The target was an FkbM-family methyltransferase from Neorhizobium. Its binding site combined β-strands with neighbouring helices and loops, mixing hydrophobic and charged side chains.

Target sequence: MQMNHVLPNAMYVVRRSIGRTIVEPLRRRQFARESDVFTHRTNRGYIFNLDPAQSIDEAIFVEGWFEGRFLEFLQGRFEPGAVALDIGANIGNHAIHLNRDFAEIHCFEPNPDAFRRLTENIRSNRLDNIRLHQAALGDCDDTLMFRENLEGNLGASGFVEDDRPSGHSRILRLPVFEADKLIRRLGITRVDFIKIDVEGFELRVLKGLRSTIAFNRPIVSFEFHGHLAAPEDFGKLTACLPDYQFYDLEYAPESASTLEKLKWNFRHGGAPVLNRFDRPEPRTYENILAFPSQDTFSRFTNRPSAALAI

Starting 64-residue minibinder: MKVFVAFYTKDGNLHYQEIDIDKLDEITKEYSKLYNAKQAFLLIDGKLYVSDVGPNGETNFVED

Structure prediction before any mutation:
Amino acid sequence: MQMNHVLPNAMYVVRRSIGRTIVEPLRRRQFARESDVFTHRTNRGYIFNLDPAQSIDEAIFVEGWFEGRFLEFLQGRFEPGAVALDIGANIGNHAIHLNRDFAEIHCFEPNPDAFRRLTENIRSNRLDNIRLHQAALGDCDDTLMFRENLEGNLGASGFVEDDRPSGHSRILRLPVFEADKLIRRLGITRVDFIKIDVEGFELRVLKGLRSTIAFNRPIVSFEFHGHLAAPEDFGKLTACLPDYQFYDLEYAPESASTLEKLKWNFRHGGAPVLNRFDRPEPRTYENILAFPSQDTFSRFTNRPSAALAI
Amino acid sequence: MKVFVAFYTKDGNLHYQEIDIDKLDEITKEYSKLYNAKQAFLLIDGKLYVSDVGPNGETNFVED
Repeated sequence: MQMNHVLPNAMYVVRRSIGRTIVEPLRRRQFARESDVFTHRTNRGYIFNLDPAQSIDEAIFVEGWFEGRFLEFLQGRFEPGAVALDIGANIGNHAIHLNRDFAEIHCFEPNPDAFRRLTENIRSNRLDNIRLHQAALGDCDDTLMFRENLEGNLGASGFVEDDRPSGHSRILRLPVFEADKLIRRLGITRVDFIKIDVEGFELRVLKGLRSTIAFNRPIVSFEFHGHLAAPEDFGKLTACLPDYQFYDLEYAPESASTLEKLKWNFRHGGAPVLNRFDRPEPRTYENILAFPSQDTFSRFTNRPSAALAI
Repeated sequence: MKVFVAFYTKDGNLHYQEIDIDKLDEITKEYSKLYNAKQAFLLIDGKLYVSDVGPNGETNFVED
């Protein structure tokens, strides 16, 4: 064990605890006073045009990013020249925070409200390596019904099969493109990472990506709601990812004491733990990581996270 | 008739519009001139048609 990693990891745990218990409550009070969209530079140096009515925007303001522990884990682990697809990019939180980890990121976001905000956020940061595609990817070319969430969580919007009213929402008809065909037409010839967050459309996205996945063998991340799924649903997803291994991320518990977090950090070397699984438990998996081979998994896990690297 | 057309611009971005089909030529010329569109994707009744976009917005849509 190299002892030089212990001190930076211990400081990381302490700094995160102070941020969570002292800084974040103060920022949450500040955000609650905002009534209009405003421009904000986060403590990570990125500019966002934040809507105080939106929960993802609150997380960006309060914590500096949405899904920060997942993003932090990914940073620094990809080879130079890597290319990512961000399918369901929303307002650009993930693409912006991973811009330095990829030579190119292709964002796909069909919702006109989210896409406008995505475009504004990318432009505000002057990021030349992010490509913006106002498109939904699926397993066919079609126009489908899309329920836009108007209750402060734009990221919960998604394609639906019926137009029954559901809370404060509206129904749009939006174009869906067969993923492999559109990717080819866009000239995208290398894909090393695919993030899929399309609120229930994941299976159709994966079906449409079969050739892209077969040719590129990328690392794939997707969401799965095990508590809502039929027993065969995970098997349908994995059928689109032949010979892939699936992992869940385990983080130090947020509610644990600082001492317990330091013990966890010492035991695990400061990084989250990737736990392989074959059958999902009845819970939400927000960011499953699927690896095409043991070799890819080993190369990925042997690269230190940028946040934990010295 | 309302249809979706998406334009792929030279800077590597894709943007769609829902349009009346009668406006297709006008909008294609606009994207050619203002955004350097090089391809257009036209979605009608679950079928995708693709065309290169000429310098004056010339198109020849072919089923993909």

Structures and outcomes alike were computed rather than measured, each replacement's effect being inferred from a predicted interface. Every variant was built on the incumbent, the best design up to that point, and only improvements were carried forward. Residues numbered above 100 are the target's, and the rest are the binder's.

L43D replaced Leu43 in the binder's third strand, which lay against target Asp141, Asp142 and Pro175. The variant was predicted to perform far worse than the incumbent. No reliable binding pose emerged, plausibly because a carboxylate beside two aspartates traded packing for repulsion.

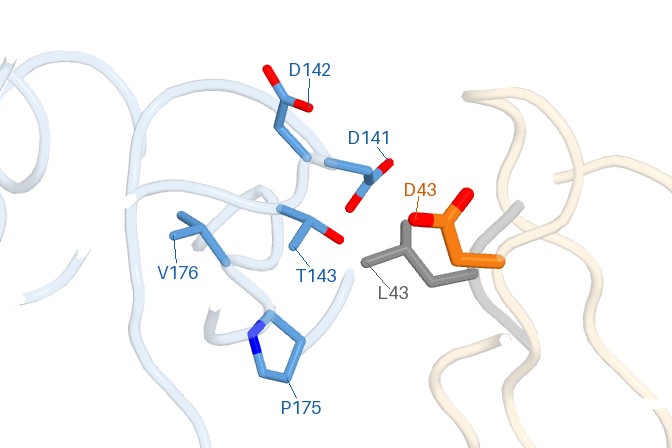
L43D laid onto the earlier pose, with the old side chain gray, the new one orange, and target residues including Asp141, Asp142 and Pro175 blue. Dashes in these pictures mark polar contacts in a single prediction; the text follows the consensus of the predictions, so the two can differ.

Y16H changed second-strand Tyr16, which contacted target Pro110, Gln134 and Pro175 and hydrogen-bonded to the Pro110 backbone. With histidine in place, the modelled binder fell far short of the incumbent. Its placement became uncertain, and the shorter ring probably could not reach Pro110.

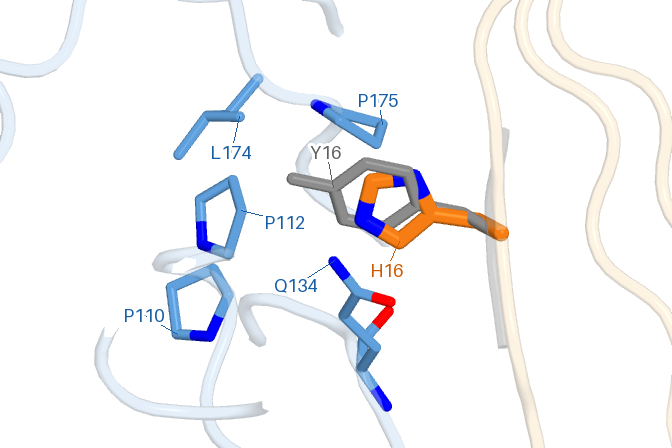
Y16H with target Pro110, Gln134 and Pro175.

G12P replaced a second-strand glycine that only grazed target Arg131 and His133. The predicted outcome was a loss of affinity. Proline met Phe115 and Leu132, but binder His15 and Asn13 lost their packing on those residues, and Tyr8 lost its hydrogen bond to Leu186. The rigid ring may have distorted the strand.

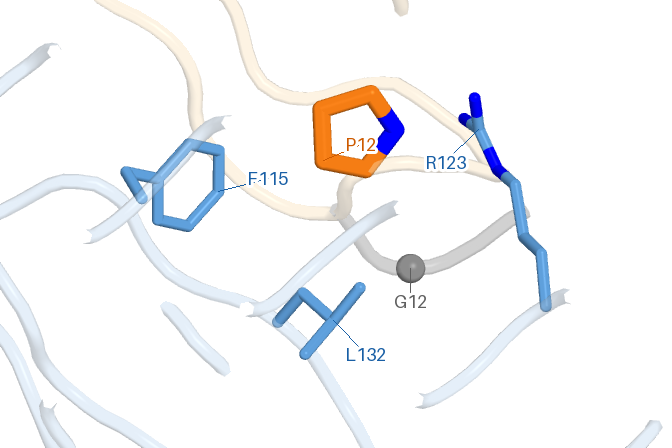
G12P, the old binder laid onto the new pose, with target Phe115, Arg123 and Leu132.

G12T and D64Y together changed that glycine and the terminal Asp64, which formed salt bridges with target Lys181 and Arg185. The expected effect was much weaker binding. The variant had no dependable pose; lost charge pairing or a branched residue at position 12 could have been responsible.

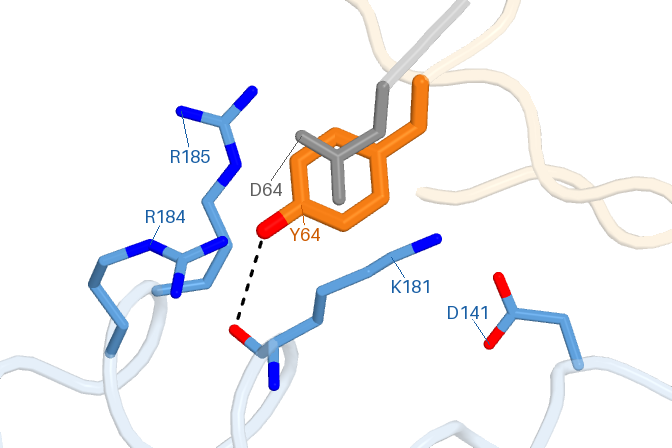
D64Y with target Lys181, Arg184 and Arg185.

F4Y and L43M altered first-strand Phe4, nestled against target Thr143, Arg173, Leu174 and Pro175, and Leu43, which shared Pro175. The pair was predicted to make a far poorer binder. No convincing pose remained. This patch may have had little room for an added hydroxyl or a longer chain, though neither replacement was tested alone.

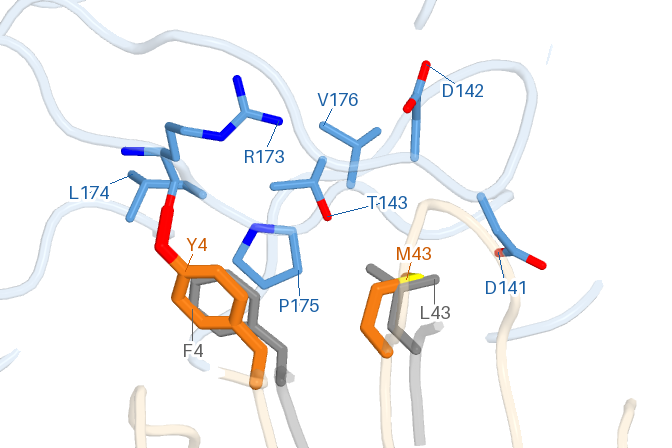
F4Y and L43M with target Asp141, Thr143, Arg173 and Pro175.

E30K reversed the charge of Glu30, a helix residue without stable target contact. The variant performed better than the incumbent in the prediction and took its place. Lys30 also stayed off the target, and His15 lost a hydrogen bond to Gln134, so the contacts did not explain the gain.

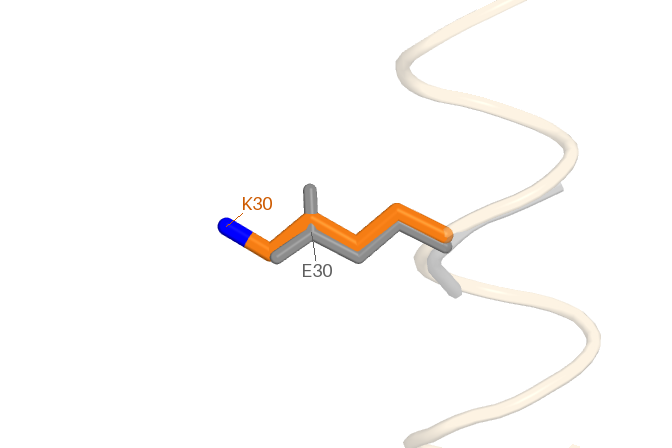
E30K, with no target residue near enough to draw.

F41Y added a hydroxyl to third-strand Phe41, which rested on target Leu182 and Arg185. With tyrosine there, the modelled binder underperformed the incumbent. The ring kept Arg185 but left Leu182, suggesting that added polarity suited this spot poorly.

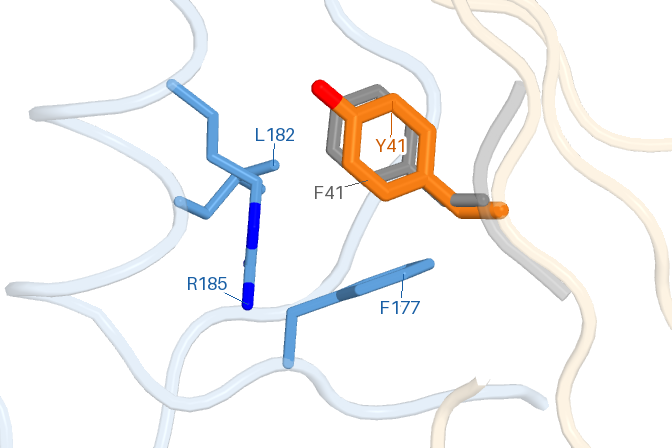
F41Y with target Phe177, Leu182 and Arg185.

Y16H, now alongside Lys30, again replaced the tyrosine contacting target Pro110, Gln134 and Pro175. The prediction was a large loss of affinity. Once more the pose was unresolved, supporting a need for tyrosine's reach.

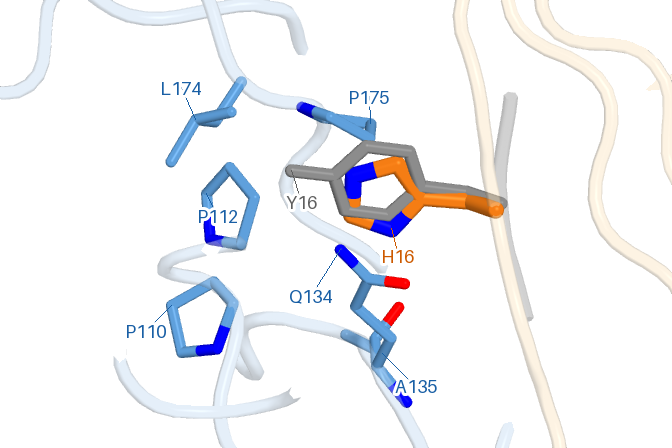
Y16H with target Pro110, Gln134, Ala135 and Pro175.

L48F enlarged fourth-strand Leu48, which touched target Asp141 and Phe177. Binding was expected to become much weaker. The binder could not be placed reliably, perhaps because the ring crowded a space that fitted leucine.

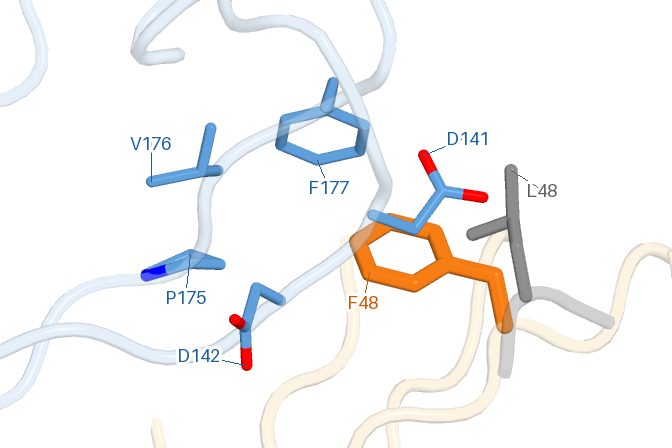
L48F with target Asp141, Pro175 and Phe177.

Y8L replaced first-strand Tyr8, which leaned on target Leu186 and hydrogen-bonded to its backbone. It was predicted to give a better binder and was kept. Leu8 retained the packing without the hydrogen bond, while Phe41 slipped off Leu182. A compact aliphatic group may simply have fitted Leu186 better.

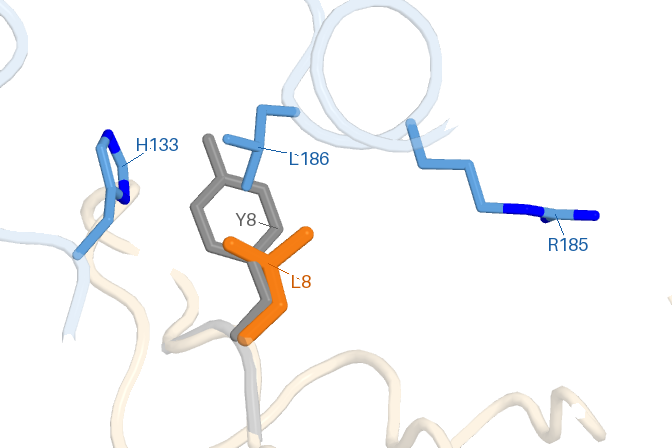
Y8L with target His133, Arg185 and Leu186.

I27K replaced Ile27, another helix residue lacking lasting target contact. The variant's predicted performance was on par with the incumbent, which stayed. Lys27 found no steady partner either, so extra positive charge on the helix did not seem to help in general.

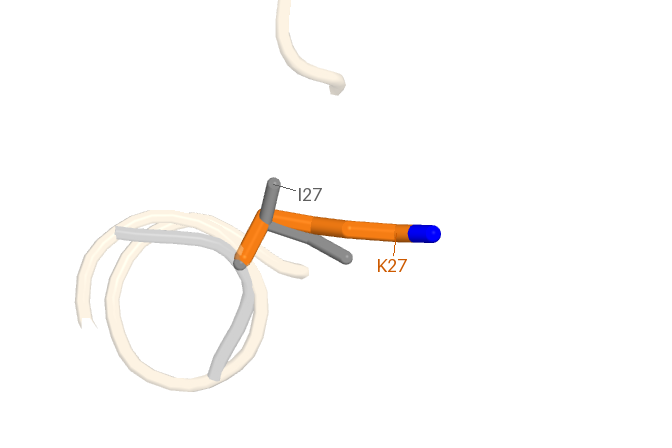
I27K, with no target residue near enough to draw.

Q39R and I44K changed two third-strand residues: Gln39 brushed target Arg185, and Ile44 made no consistent contact. With both in place, the modelled binder outperformed the incumbent and succeeded it. Arg39 hydrogen-bonded to the Arg185 backbone despite their like charges, while Lys44 stayed uninvolved. Phe41 regained Leu182, Leu43 exchanged Asp142 for Phe177, and Asp64 lost its bridge to Lys181. Neither replacement could be credited alone.

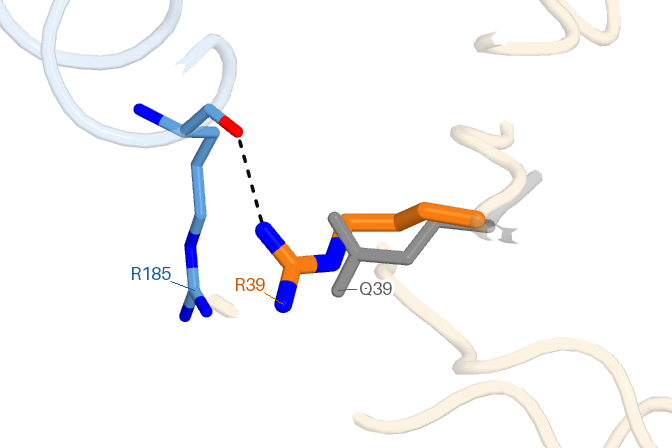
Q39R with target Arg185.

L8Y restored tyrosine where Leu8 sat against target Leu186. The computed outcome was a large loss of affinity. The hydrogen bond to Leu186 returned, but Ala6 lost Phe177 and the Asp11 backbone lost its bond to Arg131. The larger ring may have displaced its neighbours, consistent with the earlier preference for leucine.

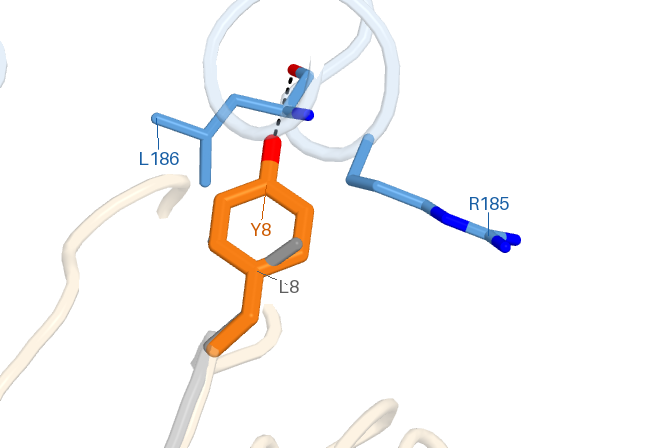
L8Y with target Arg185 and Leu186.

R39K replaced the arginine bonded to the backbone of target Arg185. Binding was expected to be neither stronger nor weaker, and Arg39 stayed. Lysine remained near Arg185 without the hydrogen bond, and Phe41 lost Leu182, implying that neither contact was decisive. The earlier cost of Tyr41 therefore probably came from the hydroxyl itself.

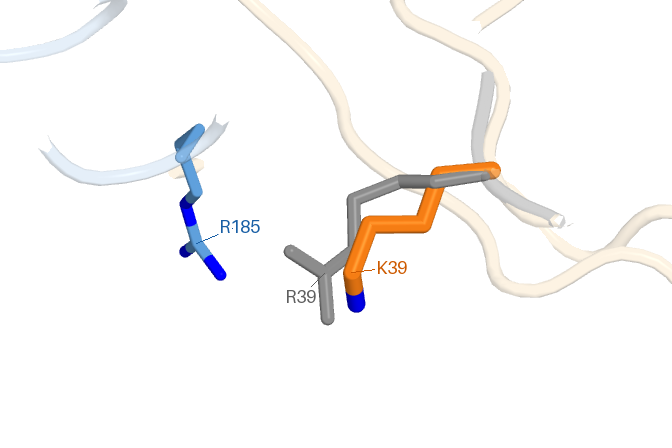
R39K with target Arg185.

L14H and K47R came together. Second-strand Leu14 paired its backbone with target Leu132 and Gln134 and set its side chain against His133 and Leu182; fourth-strand Lys47 scarcely reached Asp141. The pair was predicted to leave a far poorer binder. His14 kept the backbone pairing but exchanged Leu182 for Phe177, Phe41 also lost Leu182, and Arg47 had no stable contact. Uncovering Leu182 was a plausible cause, though the replacements were not separated.

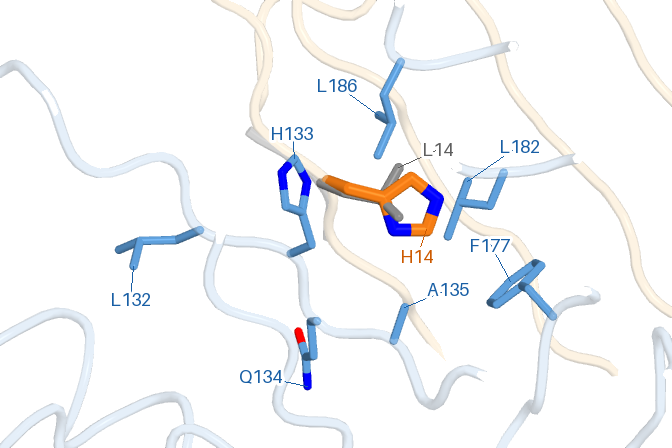
L14H with target Leu132, His133, Gln134, Phe177 and Leu182.

The best design carried Y8L, E30K, Q39R and I44K. It had a confidently modelled interface and was predicted to bind far better than the start.

Final sequence: MKVFVAFLTKDGNLHYQEIDIDKLDEITKKYSKLYNAKRAFLLKDGKLYVSDVGPNGETNFVED

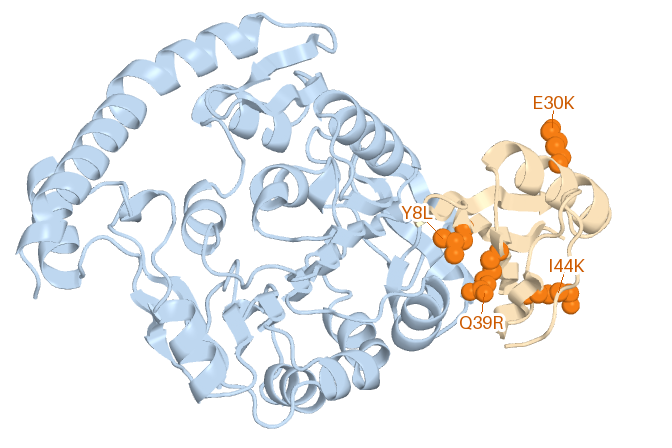
The final complex, target pale blue and binder pale orange, with side chains that differ from the start as orange spheres.

Overall, the predictions favored a binder strand paired with target Leu132 and Gln134, with Leu14 covering Leu182 and Tyr16 reaching the Pro110 backbone. Around it they favored closely fitted nonpolar side chains: Phe4 and Leu43 at Pro175, Leu48 at Phe177, Phe41 at Arg185, and leucine over tyrosine at position 8. The support for Phe4, Leu14 and an acidic residue 64 near Arg185 came only from paired replacements. Position 39 accepted arginine or lysine, and Lys30 helped for no visible reason. The changes to avoid were an acid facing Asp141 and Asp142, proline at 12, histidine at 16, a hydroxyl at 41 and extra bulk at 48.